# A minibinder against a Streptomyces Abi-like protein

A methionine flanked by two arginines marks this site on an Abi-like protein from Streptomyces, offering a greasy side chain amid positive charge. Every structure and binding effect described here is a computed prediction, not a measurement.

Target sequence: MENWLSPARYAVYLTAADGDRARALALYEWNTALACAVLRDLSHFEIALRNAYARALDTTWTGTGHWLDDPGSPLRAPLIRMRKSRRGPRRRVDINDKTRGAIDGARKRYGRTAPPGKVIAELSLGVWRYLSTSAHEKTLWVPHLHRAFPPGTHRATVDQLIGALHELRNRAAHWEPLLTAPVALRTKDLLTVTGLLSPELAAYIQHTSQVGPTLDRRP

Starting binder, 63 residues: SYYFKIDELSGIFYVGLYDDKKDSNRPSAVFFFDPKKDDIKTKEELAEFLKSSEFKEIIKKLQ

In silico complex, binder last:
């Protein structure tokens, strides 16, 4: 383990193993297996979220051209938060800056005539994750994205669930230690939000998931 | 010339910036103010900010 881990990363596993080097190696291997199991389940959710949001926008879009490309699209038009510092002028933060940049980057790679589905598939969970935040309640949720979910679903509930899953996905994708992460709770969150998108997919994840069996095998 | 439409939804203030000479159905920019996170807490405070020189400079830069 010392040969390929940084001293800080090795210490995490050694401390968790109470100084037992053999158990530290087993925890390291277990953490990798857990991250793989988490990423597998989250991949289904990411695809479902992307497609559900794209369908909701497609169904309700009334602007000129495609909602990816129209400058007046709620994904592209300036959506500005005014942040107050204690002693300075307010700073402008454009909520759509990164989303616009991601779409433009995909268009630069695939061209302006590429099918919208190609561009959509290029956009990471980090783009879709922020489309249901409170900033977007008026601009995206009410006019479009609520249609991805059953009637009466609260935006704040969806945002909280997706945010928690995005944080876990980032930790797993970067191979960070999950030893103290609330993975079991996040599995319940995953089934809850996926169940809102597609009960069939939630049942599929529940049936095929390796997260529970892997958690039960913790060294 | 420009005008604003103020709306409130779920406790958040939205200020749409509209161009008199263009499609009045779509704002060219939207400003939002969340009383739970931001310093503007009330409609009165918002109205005062919208009149301020600070905000007028921001609008000038967007045009």
């Amino acid at each position: 383990m010392e040969n390929w881990l940084s001293p800080a990363r090795y210490a995490v596993y050694l401390t968790a193993a109470d100084g037992d080097r053999a158990r530290a190696l087993a925890l390291y291997e277990w953490n990798t297996a857990l991250a793989c199991a988490v990423l597998r389940d989250l991949s289904h959710f990411e695809i479902a979220l992307r497609n559900a949001y794209a369908r909701a926008l497609d169904t309700t879009w009334t602007g000129t051209g495609h909602w990816l490309d129209d400058p007046g699209s709620p994904l592209r038009a300036p959506l500005i938060r005014m942040r107050k510092s204690r002693r300075g002028p307010r700073r402008r933060v454009d909520i759509n800056d990164k989303t616009r940049g991601a779409i433009d980057g995909a268009r630069k790679r695939y061209g302006r005539t590429a099918p919208p589905g190609k561009v959509i598939a290029e956009l990471s969970l980090g783009v879709w994750r922020y489309l249901s935040t409170s900033a977007h309640e008026k601009t995206l949720w009410v006019p479009h994205l609520h249609r991805a979910f059953p009637p009466g679903t609260h935006r704040a509930t969806v945002d909280q669930l997706i945010g928690a899953l995005h944080e876990l996905r980032n930790r797993a994708a970067h191979w960070e230690p999950l030893l103290t992460a609330p993975v079991a709770l996040r599995t319940k969150d995953l089934l809850t939000v996926t169940g809102l998108l597609s009960p069939e997919l939630a049942a599929y994840i529940q049936h095929t998931s390796q997260v529970g069996p892997t958690l039960d095998r913790r060294p | 010339s420009y005008y604003f439409k103020i709306d409130e939804l779920s406790g958040i203030f939205y200020v749409g910036l509209y161009d008199d000479k263009k499609d009045s159905n779509r704002p060219s920019a939207v400003f939002f103010f969340d009383p739970k996170k931001d310093d503007i807490k009330t409609k009165e405070e918002l109205a005062e900010f919208l009149k301020s020189s600070e905000f007028k400079e921001i609008i000038k830069k967007l045009q």

That methionine is the target's M82. The binder's third strand pairs with the target's backbone at P78 and I80, while its first two strands face the target loop running from S134 to K138. Each step mutates the reference, meaning the best design so far. Mutated positions always belong to the binder.

## The sheet and neighbouring helix

Step 1 changes Y to K at position 14, and predicted binding is weaker. On the second strand, Y14 hydrogen-bonds to the backbone of the target's S134 and lies against K138. Lysine keeps neither contact, and the binder docks differently. Trading a ring for a positive charge near K138 is a plausible cause.

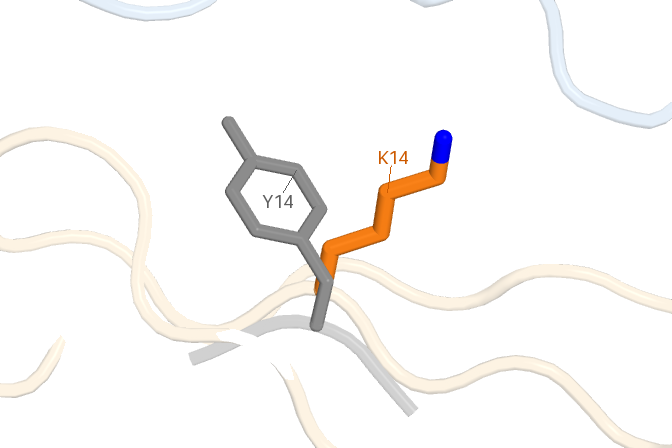
Y to K at position 14, with the old side chain gray, the new one orange, and no target residue (blue in other close-ups) near enough to draw. In every panel, a dashed line is a polar contact in that particular model; the text follows the consensus of the predictions, so the two can differ.

Step 2 combines D to F at position 7, A to Y at position 29 and F to E at position 33, giving a far poorer predicted binder. The original residues supply a salt bridge to the target's K138 and nonpolar contacts with P78 and M82, respectively. The variant has no reliable docking arrangement, and the blame cannot be divided.

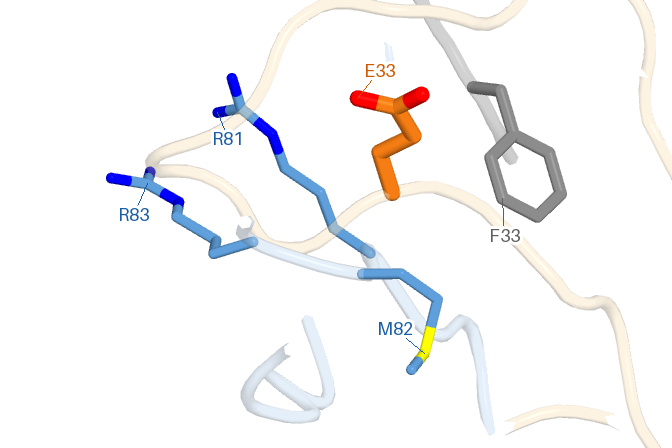
F to E at position 33, overlaid on the earlier pose beside target R81, M82 and R83.

Step 3, K to Y at position 61, leaves predicted binding about the same. On the second helix, lysine only grazes the target's R92, whereas tyrosine rests against it. Aromatic rings often suit arginine, but this contact brings no clear gain, so the reference stays.

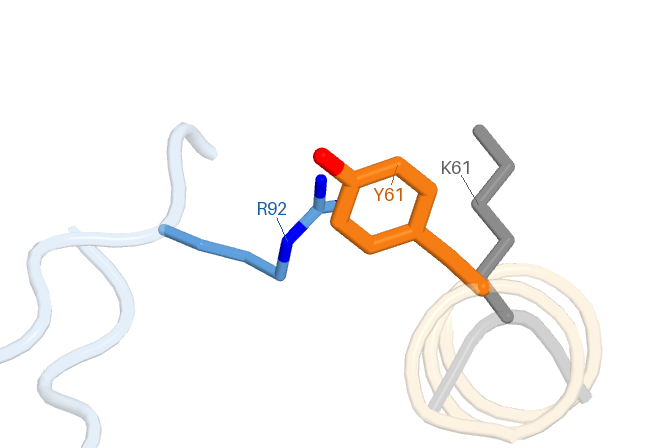
K to Y at position 61, with target R92.

Step 4 makes D to E at position 7, Y to N at position 14 and F to L at position 31, which together are predicted to impair binding severely. E7 and N14 lose hold of the target's K138, and the hydrogen bond to S134 goes too. On the third strand, F31 covers the target's I80 and M82, but leucine meets P78 instead. Several contacts fail at once, so even conservative-looking mutations can be costly in combination.

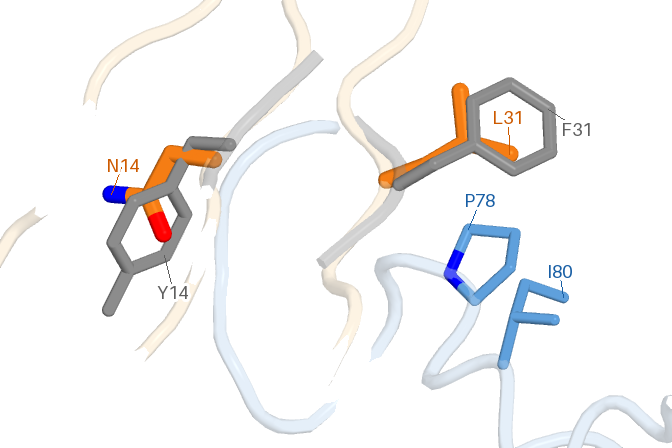
Y to N at position 14 and F to L at position 31, with target P78 and I80.

## The loops and paired strand

With step 5, S to H at position 10, predicted binding weakens. This loop serine hydrogen-bonds to the target's E137, while histidine merely brushes K138 and V142. Other contacts slip too, including binder F31 against target M82, suggesting that the larger ring nudges the whole interface.

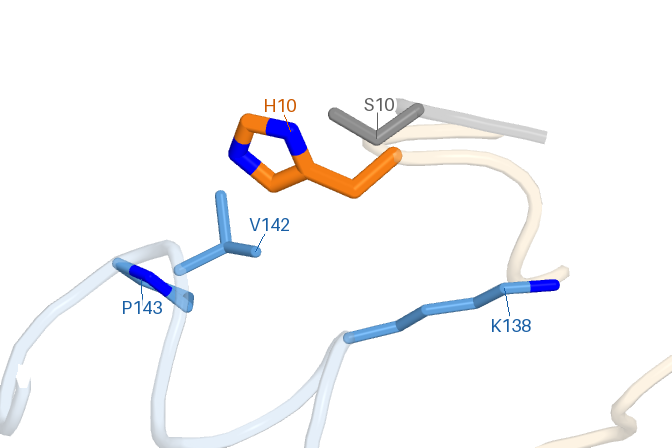
S to H at position 10, with target K138, V142 and P143.

Step 6, F to A at position 31, is predicted to impair binding greatly. No dependable pose emerges. A methyl group presumably cannot cover the target's I80 and M82 as the ring does, which points to a need for nonpolar bulk.

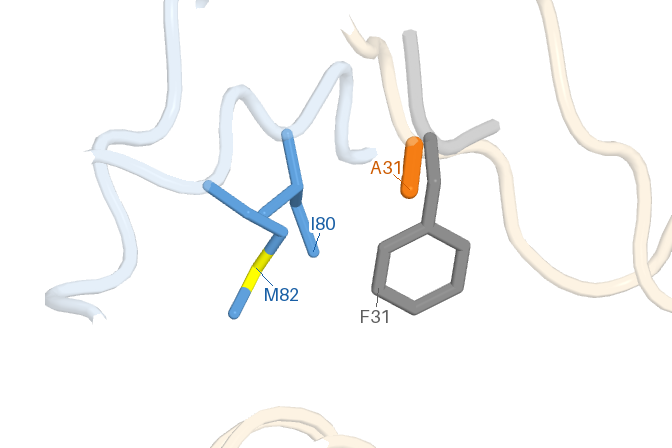
F to A at position 31, overlaid on the earlier pose beside target I80 and M82.

Step 7 swaps K to R at position 37, with essentially no change in predicted binding. Both loop residues lean on the target's R81, and arginine also brings its charge close to R81 and R83. The potential repulsion has no evident cost, and the reference is kept.

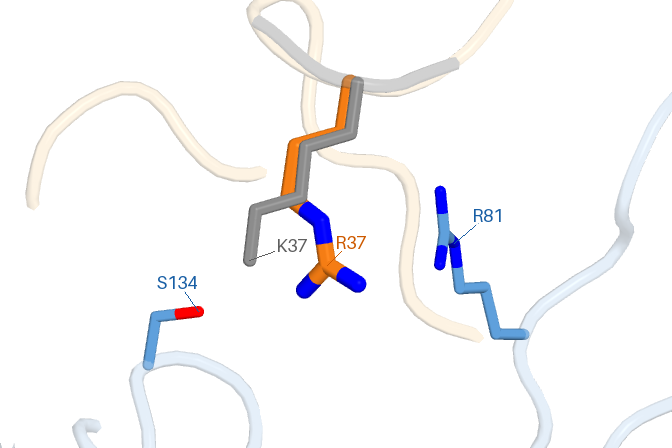
K to R at position 37, with target R81 and S134.

Step 8, F to R at position 31, yields a much poorer predicted binder. The model cannot place it with confidence. Arginine has length, but its charged tip probably suits neither the target's greasy I80 and M82 nor the arginines around them.

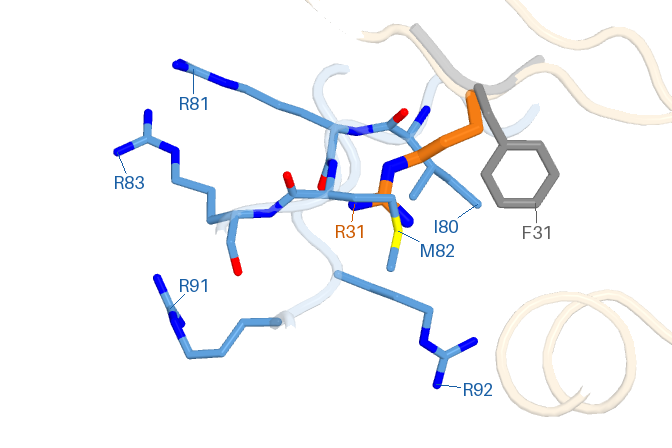
F to R at position 31, overlaid on the earlier pose near target I80, R81, M82 and R92.

In step 9, F to Y at position 33 makes predicted binding far weaker. F33 rests on the target's M82 from the third strand, yet one added hydroxyl leaves no trustworthy pose. The polar tip may be hard to accommodate, though the contacts do not show why.

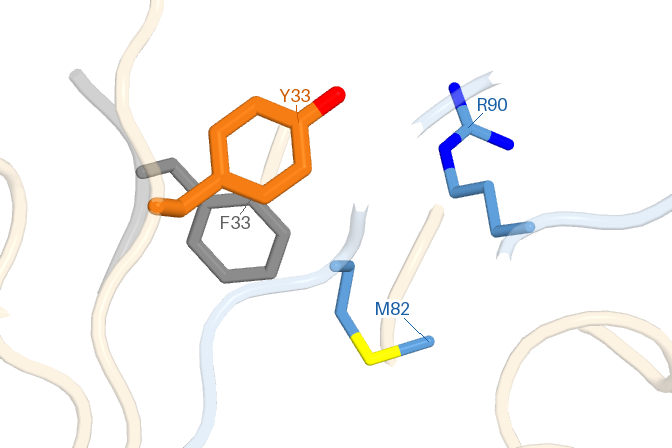
F to Y at position 33, overlaid on the earlier pose beside target M82 and R90.

Step 10 brings F to M at position 32, I to E at position 40 and I to V at position 58, and predicted binding falls sharply. In the reference, F32 sits against the target's R81 and A135, I40 skims R90, and helical I58 touches M82 and R92. The variant docks unreliably, and no single mutation can be held responsible.

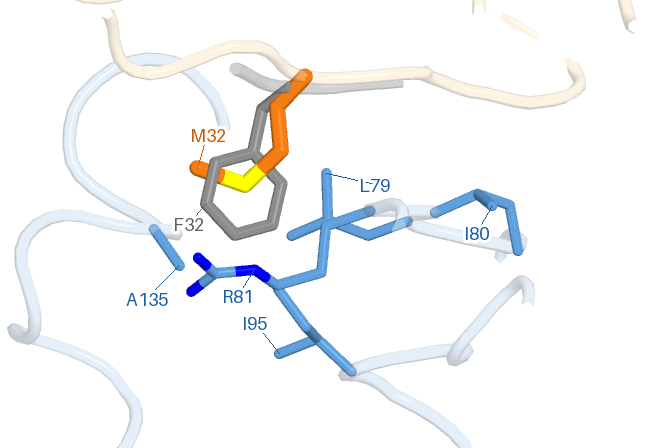
F to M at position 32, with target L79, I80, R81, I95 and A135.

Step 11, V to T at position 30, is predicted to improve binding. Both residues form backbone hydrogen bonds with the target's P78 and I80 and lie against L79, so the contacts do not explain the gain. Threonine keeps the branched shape that suits a strand while adding a hydroxyl. This design becomes the reference, carrying T30 forward.

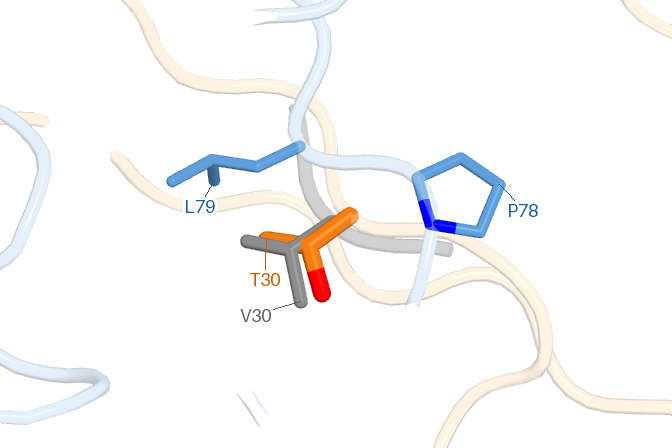
V to T at position 30, with target P78 and L79.

After step 12, D to G at position 39, predicted binding is much weaker. The loop aspartate forms a salt bridge with the target's R90 and touches K84; glycine does neither. Binder R26 also loses its salt bridge to target D70, and binder I12 leaves S134. Lost charge pairing and a floppier loop could both contribute.

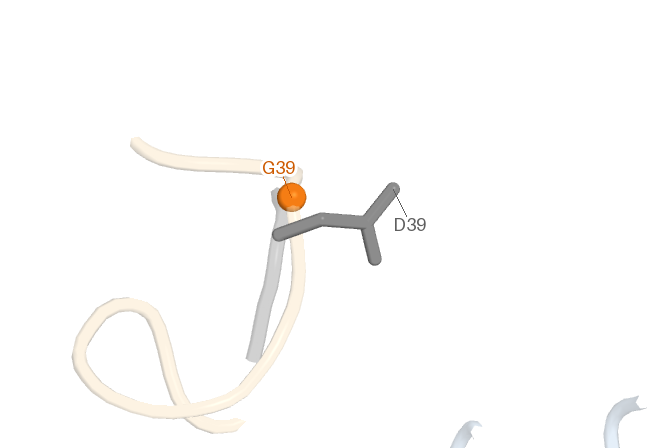
D to G at position 39, with no target residue near enough to draw.

Step 13 changes F to I at position 32, and predicted binding holds roughly level. Isoleucine gives up packing against the target's I80 and R81 but keeps L79, I95, A135 and the backbone bond to I80. An aromatic ring thus seems optional here. The reference retains F32.

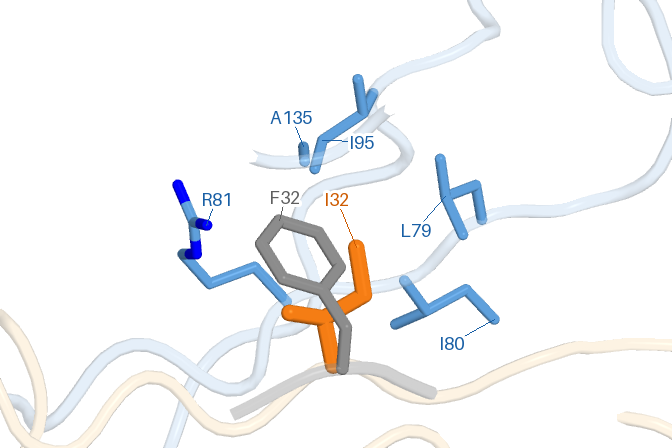
F to I at position 32, with target L79, I80, R81, I95 and A135.

## Across the sheet and its flanks

Step 14 joins D to N at position 7, Y to R at position 14 and F to L at position 31, producing a far poorer predicted binder. N7 lacks the charge to pair with the target's K138, R14 finds no lasting partner, and L31 trades I80 and M82 for P78. The pose changes as well. The pattern resembles step 4, again without isolating a cause.

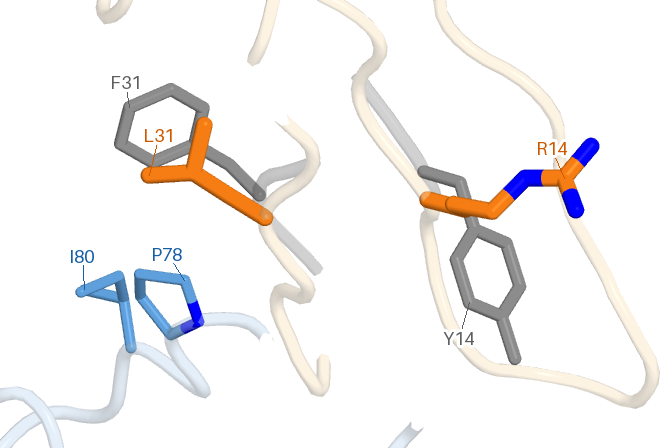
Y to R at position 14 and F to L at position 31, with target P78 and I80.

For step 15, F to M at position 31, F to M at position 33 and K to W at position 61, predicted binding is stronger. M31 preserves contact with the target's I80 and M82, consistent with a need for nonpolar reach, while M33 has no persistent contact. Unlike the lysine it replaces, W61 spreads over the target's P78, I80 and R92, as binder I58 leaves R92 and binder L62 leaves I80. The broad indole may help, but the gain belongs to the trio, and all three enter the reference.

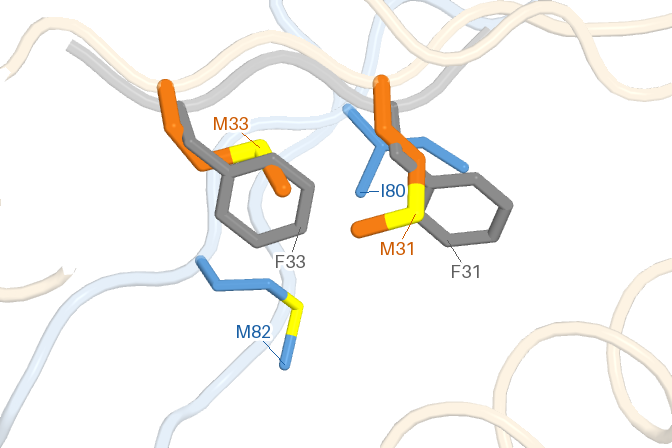
F to M at positions 31 and 33, with target I80 and M82.

Step 16 applies L to I at position 9, D to A at position 38 and F to M at position 49, and is predicted to impair binding heavily. In the reference, L9 lies against the target's E137 and K138, D38 forms a salt bridge with R81, and F49 on the first helix covers M82 and R90. No convincing pose remains. The missing acid is one suspect, but either change in shape could matter.

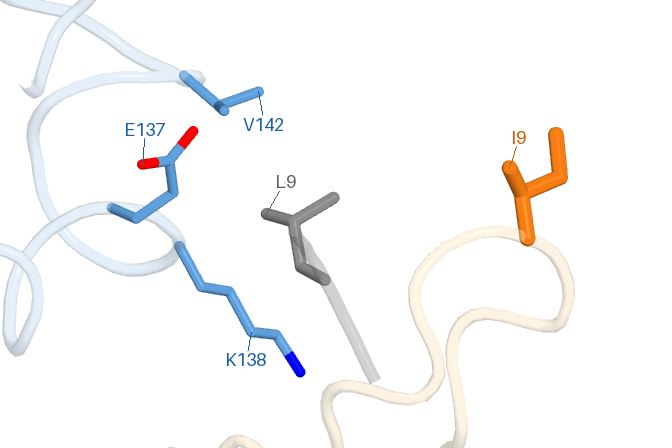
L to I at position 9, overlaid on the earlier pose beside target E137, K138 and V142.

Step 17 introduces L to I at position 9, F to P at position 32 and D to I at position 34, leaving predicted binding far weaker. The binder's placement is again uncertain. D34 has no steady contact to lose, whereas L9 and F32 both touch the target. Proline lacks the amide hydrogen used in strand pairing and could disrupt the link to the target's I80, though it is not tested alone.

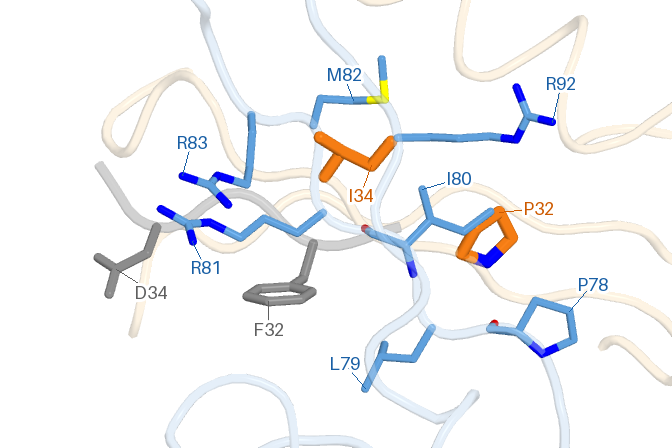
F to P at position 32 and D to I at position 34, overlaid on the earlier pose beside target P78 through R83 and R92.

## The whole interface

The best design comes from step 15 and differs from the start at T30, M31, M33 and W61. Its interface is modelled with confidence, and it is a far better predicted binder than the starting design.

Final sequence: SYYFKIDELSGIFYVGLYDDKKDSNRPSATMFMDPKKDDIKTKEELAEFLKSSEFKEIIKWLQ

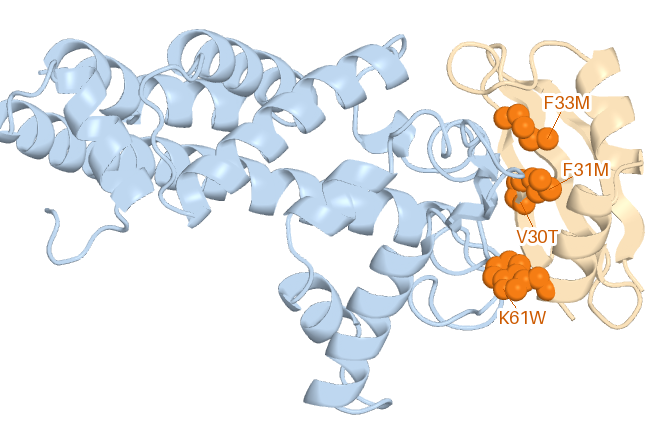
The final complex, with the target pale blue, the binder pale orange and the changed side chains as orange spheres.

The predictions favor a binder strand that pairs with the target's P78 and I80 through positions 30 and 32, with threonine preferred over valine at 30 and phenylalanine or isoleucine at 32. Position 31 needs a long or broad nonpolar side chain over the target's I80 and M82. Methionine serves there alongside M33 and W61, the latter covering target P78, I80 and R92.

Around this core, the predictions favor keeping binder D39 against target R90, S10 against E137, and Y14 against S134 and K138. Binder D7, D38 and E54 also pair with the target's positive charges, though their separate worth is untested.

The single mutations to avoid are alanine or arginine at 31, tyrosine at 33, lysine at 14, histidine at 10 and glycine at 39. Isoleucine at 9, leucine at 31 and proline at 32 appear only in losing combinations, so they warrant caution.